# Antibody Fv variants against a HypC/HybG/HupF family chaperone

This site asks one antibody to satisfy two kinds of chemistry. The target, a bacterial hydrogenase formation chaperone of the HypC/HybG/HupF family, presents strands with exposed backbone and closely spaced acidic and basic side chains, next to a hydrophobic helical surface. A binder has to cover the apolar part while finding partners for the polar groups it takes out of water. The structures and binding effects described here, however plausible, are computed rather than measured.

Target sequence: MCLAVPMRLIKFEGVNGIAEIDGVKRNVNLSFIENPEIGDYLIIHAGFAIQKLDEKEAMENIRLIKEMWEMQ

Starting Fv: VH: EVQLVQSGAEVKKPGASVKVSCKASGYSFTDYAYHWVRQAPGQGLEWIGYITLEVDKITYRRKFQGRVTMTADTSTSTVYMELSSLRSEDTAVYYCARTEFLDTGVDVIAYWGQGTLVTVSS VL: DVQVTQSPSSLSASVGDRVTITCRSSQSLDLFGELVILSWYLHKPGKAPQLLIYETSNRASGVPDRFSGSGSGTDFTLTISSLQPEDFATYYCQQLYPGTTTFGQGTKVEIK

This is the structural model for those sequences.
């Protein structure tokens, strides 16, 4: 089972983006995302953004994943 | 050239506070995260927390919450760590360190300051 | 909290020896996919730590080929294929997870 932590899009040019969560940055390919915007929360798999989340969903997902990290 | 230059050694009494500075040069200061790590005599590396300027976030290791404050001054390209209510166990070399975004598309902690010795003694 | 335990705590070796250091995480890093970074550092007294390996197996710039890393899940290794005089140091594994990081307790490699 692989849990994906949402990351925030902080810059992009064309389909080439950089996403960030808590000081950790990753390259992301935005080819599957319509109308990407700075500040979007993205689910990233194999270097591709595959889904946007709204901020409320993203924060809840992040909270749950961090709790799982600490409990295990 | 990336450089992190830390303030000089400090001697403090128990109960005091210390504020260590870490001046960055050679790059755009606000694009990175800055970590603080310490090493007590005879011990390993211990992570304290980080401040990220790109998204204005600070996180402290639970052990240090309530005693540590991290700040930054963008006009001087300097990050600070202040540790209060000092105890003899806080005697350590304190390092600041910066992330680097590698060509492989991942962040790592890559650049380290020279370290600042803080001695807490009566 | 997630803990990282290194083995051995220290070892003695001669120049030319093959050295293996193990890092075990209390959590499987595979569960958190692409966001957990397992790295190895070299640290000598009076010097700043030096990054050797990142993302389990990638050598940092300027790091000699004799250093290699491997592993998955909870178990990770740093291997020095032929120990050199400059390799006597303390080695740390490090987990970097968003919002936190953890260093192992260190493995001191001493000359025999």
């Amino acid at each position: 089972m692989c849990l994906a932590v949402p990351m925030r899009l902080i810059k992009f040019e064309g389909v080439n983006g950089i996403a960030e969560i808590d000081g950790v940055k990753r390259n992301v390919n935005l080819s599957f995302i319509e109308n990407p915007e700075i500040g979007d929360y993205l689910i990233i798999h194999a270097g591709f953004a595959i889904q946007k989340l709204d901020e409320k969903e993203a924060m809840e997902n992040i909270r749950l994943i961090k709790e799982m990290w600490e409990m295990q | 050239e990336v450089q992190l230059v830390q303030s000089g050694a400090e001697v403090k009494k128990p109960g005091a506070s210390v504020k260590v500075s870490c001046k960055a040069s050679g790059y755009s200061f606000t694009d990175y995260a800055y970590h603080w790590v310490r090493q007590a005599p005879g011990q390993g590396l211990e992570w304290i927390g980080y401040i990220t300027l790109e998204v204005d976030k600070i996180t402290y290791r639970r052990k240090f919450q309530g005693r540590v404050t991290m700040t930054a001054d963008t006009s001087t390209s300097t990050v600070y760590m202040e540790l209060s209510s000092l105890r003899s166990e806080d005697t350590a070399v304190y390092y600041c360190a910066r992330t680097e975004f590698l060509d492989t598309g991942v962040d790592v902690i890559a650049y380290w300051g020279q370290g600042t010795l803080v001695t807490v003694s009566s | 909290d997630v803990q990282v335990t290194q083995s051995p705590s220290s070892l003695s070796a001669s120049v030319g020896d093959r050295v293996t250091i193990t890092c075990r995480s209390s959590q499987s890093l595979d569960l958190f996919g692409e966001l957990v970074i397992l790295s190895w550092y070299l640290h000598k007294p009076g010097k700043a730590p030096q990054l050797l390996i990142y993302e389990t197996s990638n050598r940092a710039s300027g790091v000699p080929d004799r250093f290699s890393g491997s592993g998955s899940g909870t178990d990770f290794t740093l291997t020095i294929s032929s120990l050199q005089p400059e390799d006597f140091a303390t080695y740390y594994c490090q987990q970097l997870y968003p919002g936190t990081t953890t260093f192992g307790q260190g493995t001191k490699v001493e000359i025999k």

Numbering is sequential along each chain, and antibody residues are marked heavy or light. At the start, the heavy chain lies mainly along target Ile18 to Asn27, while the light chain gathers around target Trp69 and reaches across to target Arg26.

1. The variant combines heavy p.Asp31Trp with light p.Phe32Glu and p.Leu35Val. In the starting design, the heavy Asp31 backbone hydrogen-bonds to target Lys25, light Phe32 rests on target Ile65 and Trp69, and light Leu35 meets target Val5 and Met7. The binder with these edits is predicted to underperform the start, which remains the running best. It has no reliable modelled pose. Putting a carboxylate against the hydrophobic helix is plausibly costly, but the edits cannot be judged separately.

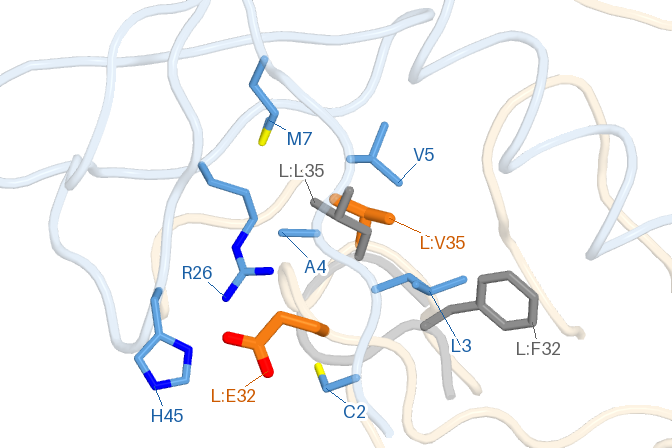
Light p.Phe32Glu and p.Leu35Val are laid onto the earlier pose near target Leu3, Val5 and Met7, with old side chains gray, new ones orange and target residues blue. The close-ups each come from a single predicted structure, whose polar contacts are dashed; the text goes by what most predictions agree on, which may be fewer bonds.

2. Heavy p.Gly105Ala comes with light p.Phe32Thr and p.Glu34Thr. Heavy Gly105 pairs backbone to backbone with target Asn27, light Phe32 covers the helix, and light Glu34 hydrogen-bonds with target Arg26 and Ala46. Modelled against the target, this variant loses affinity. Its placement is uncertain, so the cause stays open, although it shares the loss of the light Phe32 ring with variant 1.

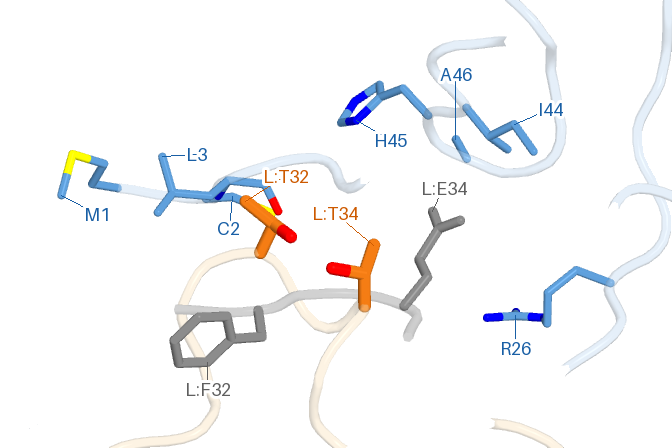
Light p.Phe32Thr and p.Glu34Thr are laid onto the earlier pose near target Leu3, Arg26 and Ala46.

3. Heavy Phe101, in CDR-H3, lies against target Ile18, Lys25, Arg26 and Asn27. The binder is modified through heavy p.Phe101Ala, and its predicted affinity falls. No dependable pose emerges, but a methyl group is presumably too small to cover the surface that the ring occupies.

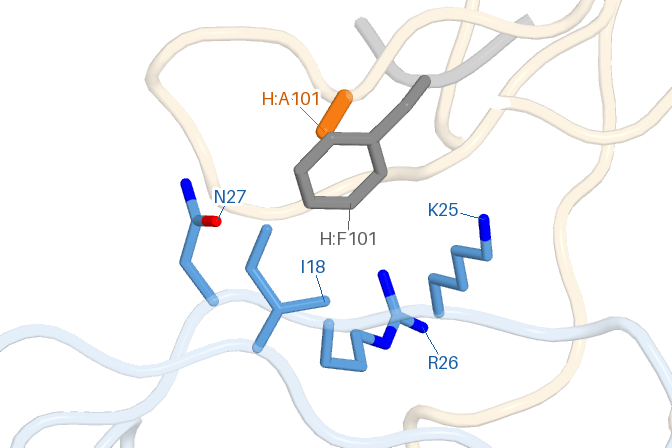
Heavy p.Phe101Ala is shown with target Ile18, Lys25, Arg26 and Asn27.

4. Heavy p.Phe101Met replaces the same ring on the target strands with a flexible thioether chain. The predicted binding outlook is positive, and this becomes the running best. Methionine keeps the ring's partners, and light Leu29 gains contact with target Trp69. A pliable chain may settle among the long lysine and arginine side chains more easily than a rigid ring.

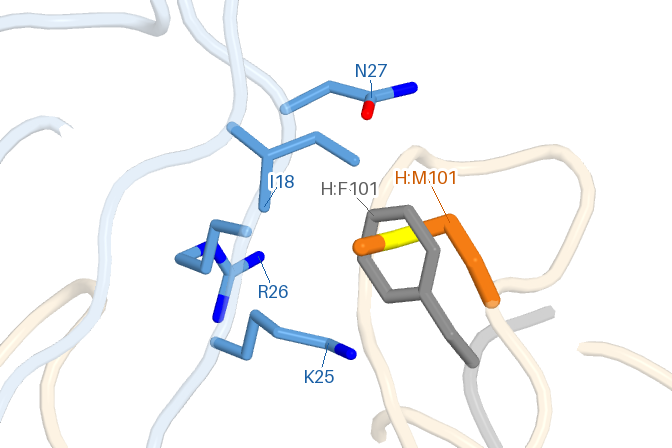
Heavy p.Phe101Met is shown with target Ile18, Lys25, Arg26 and Asn27.

5. Heavy p.Thr104Asp alters a CDR-H3 residue that has no persistent contact with the target. The computed effect is favorable for binding, and the edit is carried forward. The aspartate rests against target Asn27, while light Leu29 leaves target Trp69. Extra negative charge may suit the nearby basic stretch of the target, although this aspartate forms no modelled salt bridge.

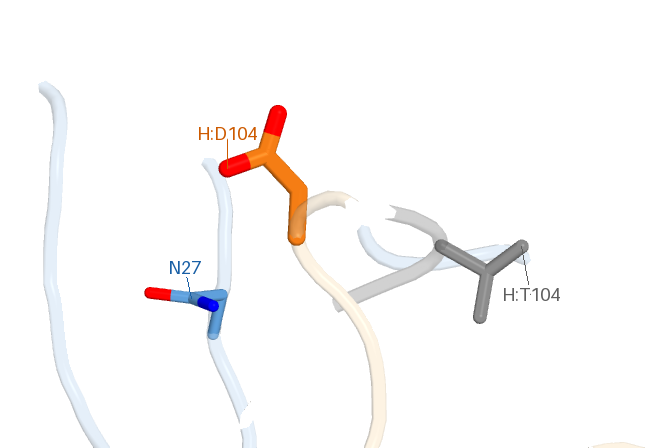
Heavy p.Thr104Asp appears beside target Asn27, with the old binder laid onto the new pose.

6. Heavy p.Met101Phe puts the ring back where methionine now touches target Ile18, Lys25 and Arg26. What this produces is weaker predicted binding. Phenylalanine keeps those partners and adds target Asn27. Elsewhere, heavy Arg62 gains a salt bridge to target Glu70, among other new polar contacts, but CDR-H2 loses contacts with target Gly23 and Lys11. The result agrees with variant 4 and suggests that the ring is accommodated at a neighboring loop's expense.

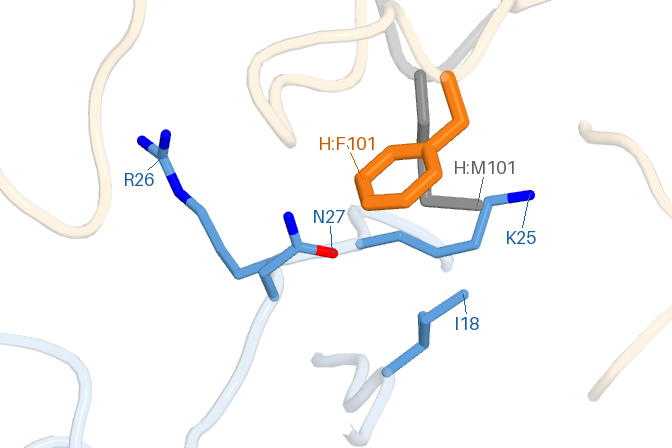
Heavy p.Met101Phe appears with target Ile18, Lys25, Arg26 and Asn27, with the old binder laid onto the new pose.

7. Heavy p.Thr52Asp is joined by light p.Gly33Pro and p.Tyr97Leu. Heavy Thr52 hydrogen-bonds to the backbone of target Gly23, light Gly33 grazes target Cys2, and light Tyr97 leans on target Trp69. This binder is predicted to outbind the running best, and all three edits are kept. Heavy Asp52 forms a salt bridge with target Lys25, despite lying near the like charge of target Glu20. Light Leu97 stays on the tryptophan, light Pro33 just brushes target Arg26, and the light Glu34 backbone gains a hydrogen bond to that arginine. The ion pair, a stiffer CDR-L1 or a better-fitting leucine could each contribute.

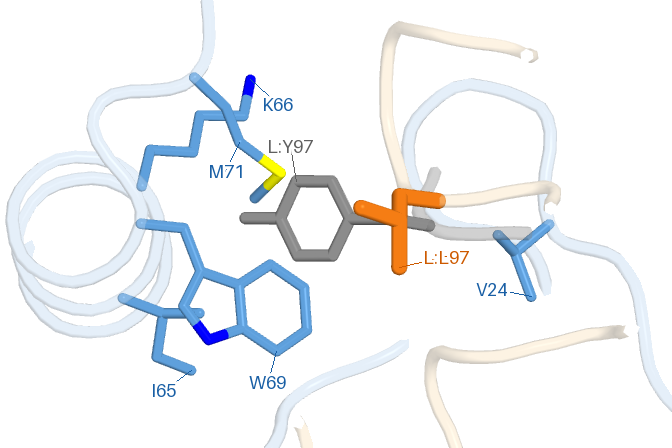
Light p.Tyr97Leu is shown with target Val24, Ile65 and Trp69.

8. Heavy p.Met101Val shortens a side chain that now sits on target Ile18 and Lys25. Against the target, the variant shows a computed loss in affinity. Valine only skims the isoleucine and misses the lysine, though heavy Val106 picks up target Arg26. As with alanine, insufficient reach is the likely problem.

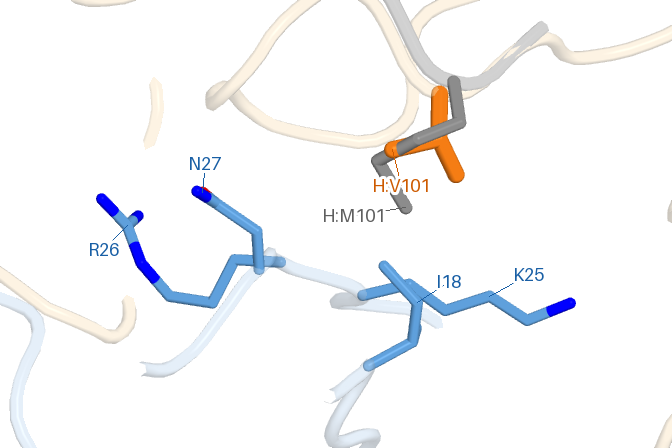
Heavy p.Met101Val is shown with target Ile18, Lys25, Arg26 and Asn27.

9. The heavy chain takes p.Val55Ile, p.Gly105Ser and p.Asp107Gln. Heavy Val55 touches target Ile10, while heavy Gly105 and Asp107 pair with the backbone of target Asn27 and Lys25, respectively. Through these edits, predicted affinity holds about steady, and the running best is unchanged. Isoleucine adds contact with target Glu20, and both backbone pairings survive. Main-chain bonds probably explain the tolerance, although opposing effects could be cancelling.

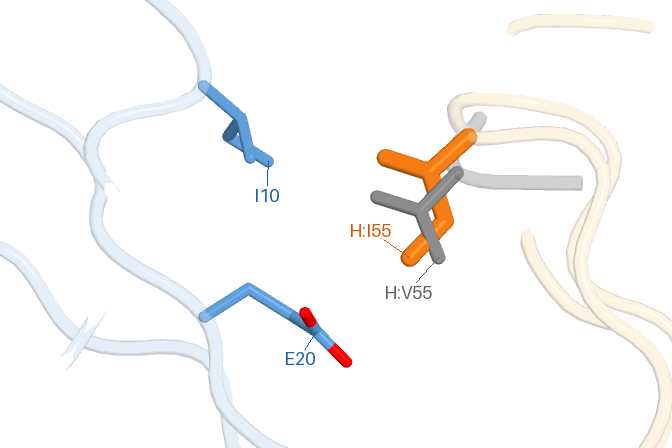
Heavy p.Val55Ile is shown with target Ile10 and Glu20.

10. Heavy p.Asp107Glu lengthens the acidic residue that lies against target Lys25 and pairs with its backbone. The predicted outlook for binding is roughly neutral, and the edit is not kept. Glutamate preserves these contacts and adds a salt bridge to the lysine. That charge already has heavy Asp52 and Glu54 as partners, so another carboxylate may add little.

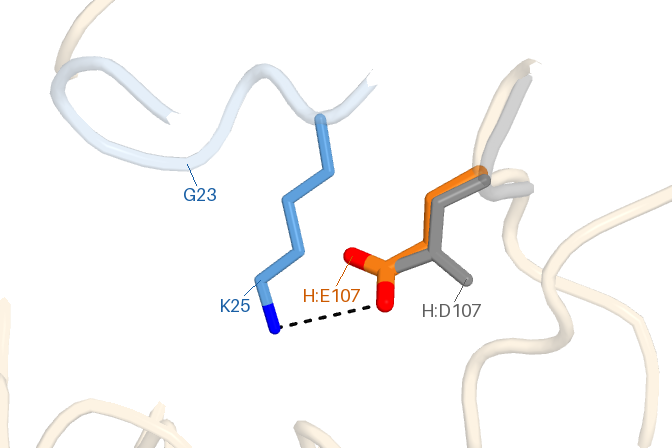
Heavy p.Asp107Glu is shown with target Gly23 and Lys25.

11. Heavy p.Met101Ile exchanges the methionine on target Ile18 and Lys25 for a branched residue of similar size. The modelled effect is unfavorable for binding. Isoleucine touches target Ile18 and Arg26 but gives up the lysine. Several contacts shift elsewhere, including loss of the one between light Phe32 and target Met68. Taken with valine, this suggests that length and shape matter beyond hydrophobic volume.

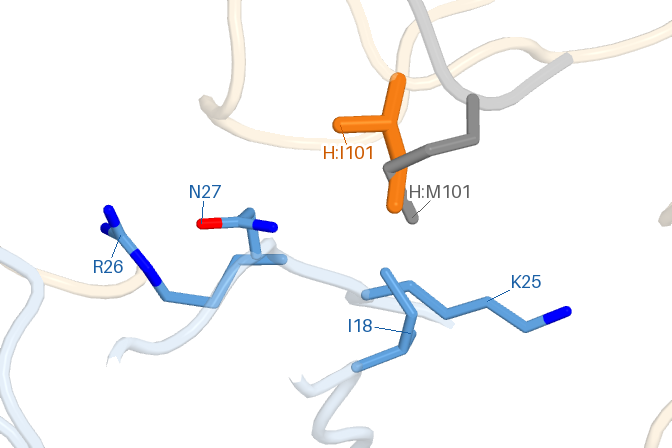
Heavy p.Met101Ile is shown with target Ile18, Lys25, Arg26 and Asn27.

12. Heavy p.Asp52Ile and p.Asp107Phe accompany light p.Leu31Val. Both aspartates engage target Lys25, and light Leu31 makes only glancing contact with target Met68. What the combination produces is far weaker predicted binding. There is no trustworthy pose to inspect. Crowding a lysine with hydrophobic groups while removing a counter-charge could be expensive, but no single edit can be blamed.

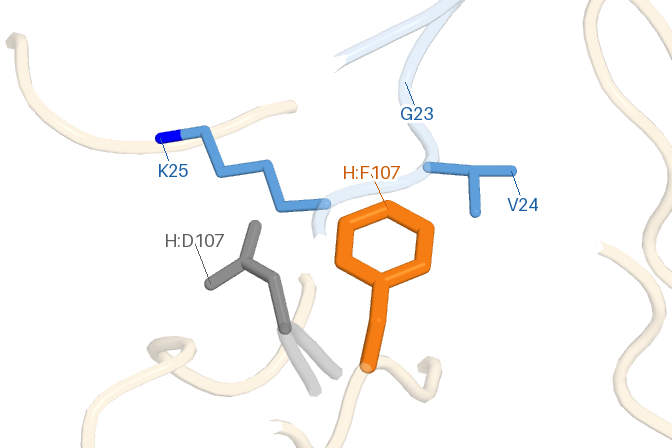
Heavy p.Asp107Phe is shown with target Gly23, Val24 and Lys25.

13. Light p.Glu55Leu replaces the CDR-L2 glutamate that forms a salt bridge with target Arg26. The binder with this edit is expected to roughly match the running best, which stays in place. Leucine scarcely reaches the arginine. The lost ion pair may be worth little more than the cost of desolvating it.

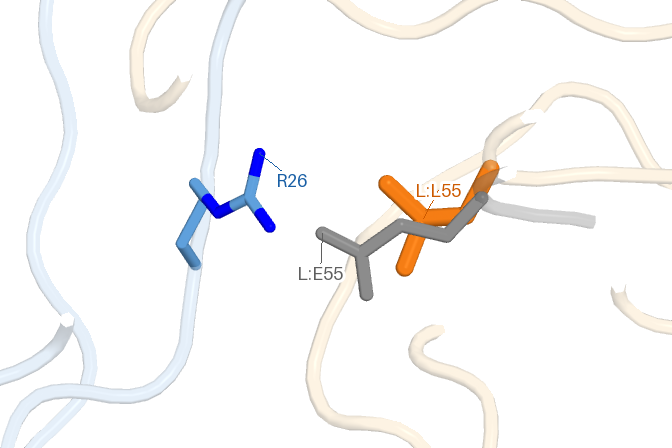
Light p.Glu55Leu is shown with target Arg26.

14. Light p.Glu34Asp shortens a residue whose backbone hydrogen-bonds to target Arg26. Modelled against the target, the variant shows a loss in affinity. The hydrogen bond persists and heavy Met101 broadens its contacts, but light Leu35 comes off target Trp69. A shift in CDR-L1 may be responsible, since the edited residue's own contacts do not explain the result.

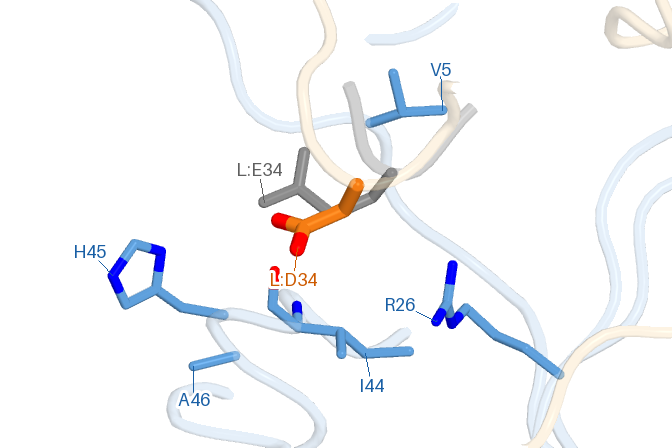
Light p.Glu34Asp is shown with target Val5, Arg26, His45 and Ala46.

15. Heavy Asp52 pairs with target Lys25 and lies close to target Glu20. The binder is modified through heavy p.Asp52Glu, and its predicted affinity falls. Glutamate keeps the salt bridge, escapes the like charge and settles against target Gly23 and Lys25. Among other shifts, heavy Tyr50 moves its hydrogen bond from target Gly23 to Asp22, and target Trp69 loses a hydrogen bond from light Gln27 and contact with light Leu35. The longer side chain may nudge the Fv enough to loosen the light chain's fit.

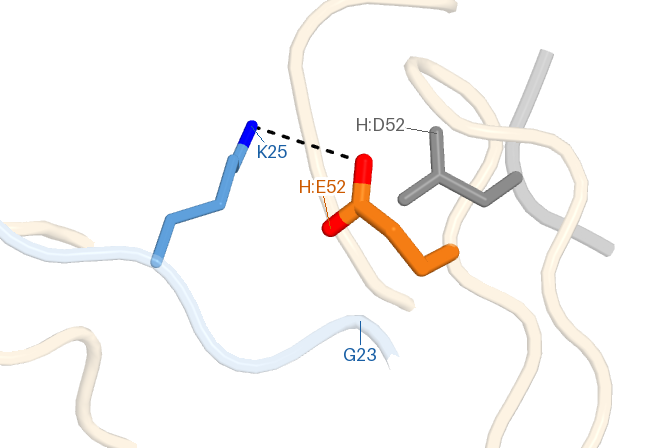
Heavy p.Asp52Glu is shown with target Gly23 and Lys25.

The overall best is variant 7, which is predicted to bind far better than the start and has a confidently modelled interface. It carries heavy p.Thr52Asp, p.Phe101Met and p.Thr104Asp, with light p.Gly33Pro and p.Tyr97Leu.

Final Fv: VH: EVQLVQSGAEVKKPGASVKVSCKASGYSFTDYAYHWVRQAPGQGLEWIGYIDLEVDKITYRRKFQGRVTMTADTSTSTVYMELSSLRSEDTAVYYCARTEMLDDGVDVIAYWGQGTLVTVSS VL: DVQVTQSPSSLSASVGDRVTITCRSSQSLDLFPELVILSWYLHKPGKAPQLLIYETSNRASGVPDRFSGSGSGTDFTLTISSLQPEDFATYYCQQLLPGTTTFGQGTKVEIK

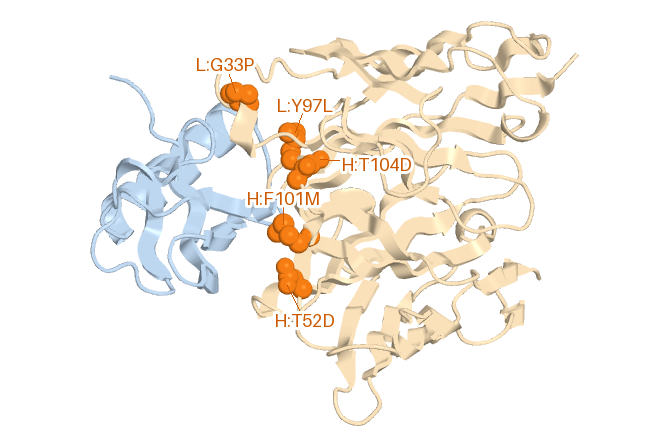
The final complex shows the target in pale blue and the binder in pale orange, with side chains that differ from the start as orange spheres.

On the target's strands, the predictions favor a long, flexible, unbranched side chain at heavy 101, where methionine ranks above phenylalanine, isoleucine, valine and alanine. They favor an acidic setting for target Lys25, supplied by heavy Asp52 and Glu54, with aspartate preferred to glutamate at heavy 52. Aspartate is also preferred to threonine at heavy 104, although it has no steady contact in the final complex. Heavy 105 and 107 hold the strand through their backbones and appear to tolerate modest polar replacements.

On the helix, the favored design surrounds target Trp69 with hydrophobic side chains from light Phe32, Leu35, Val36, Leu97 and Pro98, and it keeps glutamate at light 34. The predictions argue against shortening or branching heavy 101 and, less certainly because the edits come in groups, against polar residues at light 32 or bulky hydrophobes in place of the aspartates around target Lys25. They give little reason to pursue salt bridges for their own sake, since adding one at heavy 107 or removing one at light 55 leaves computed binding about the same.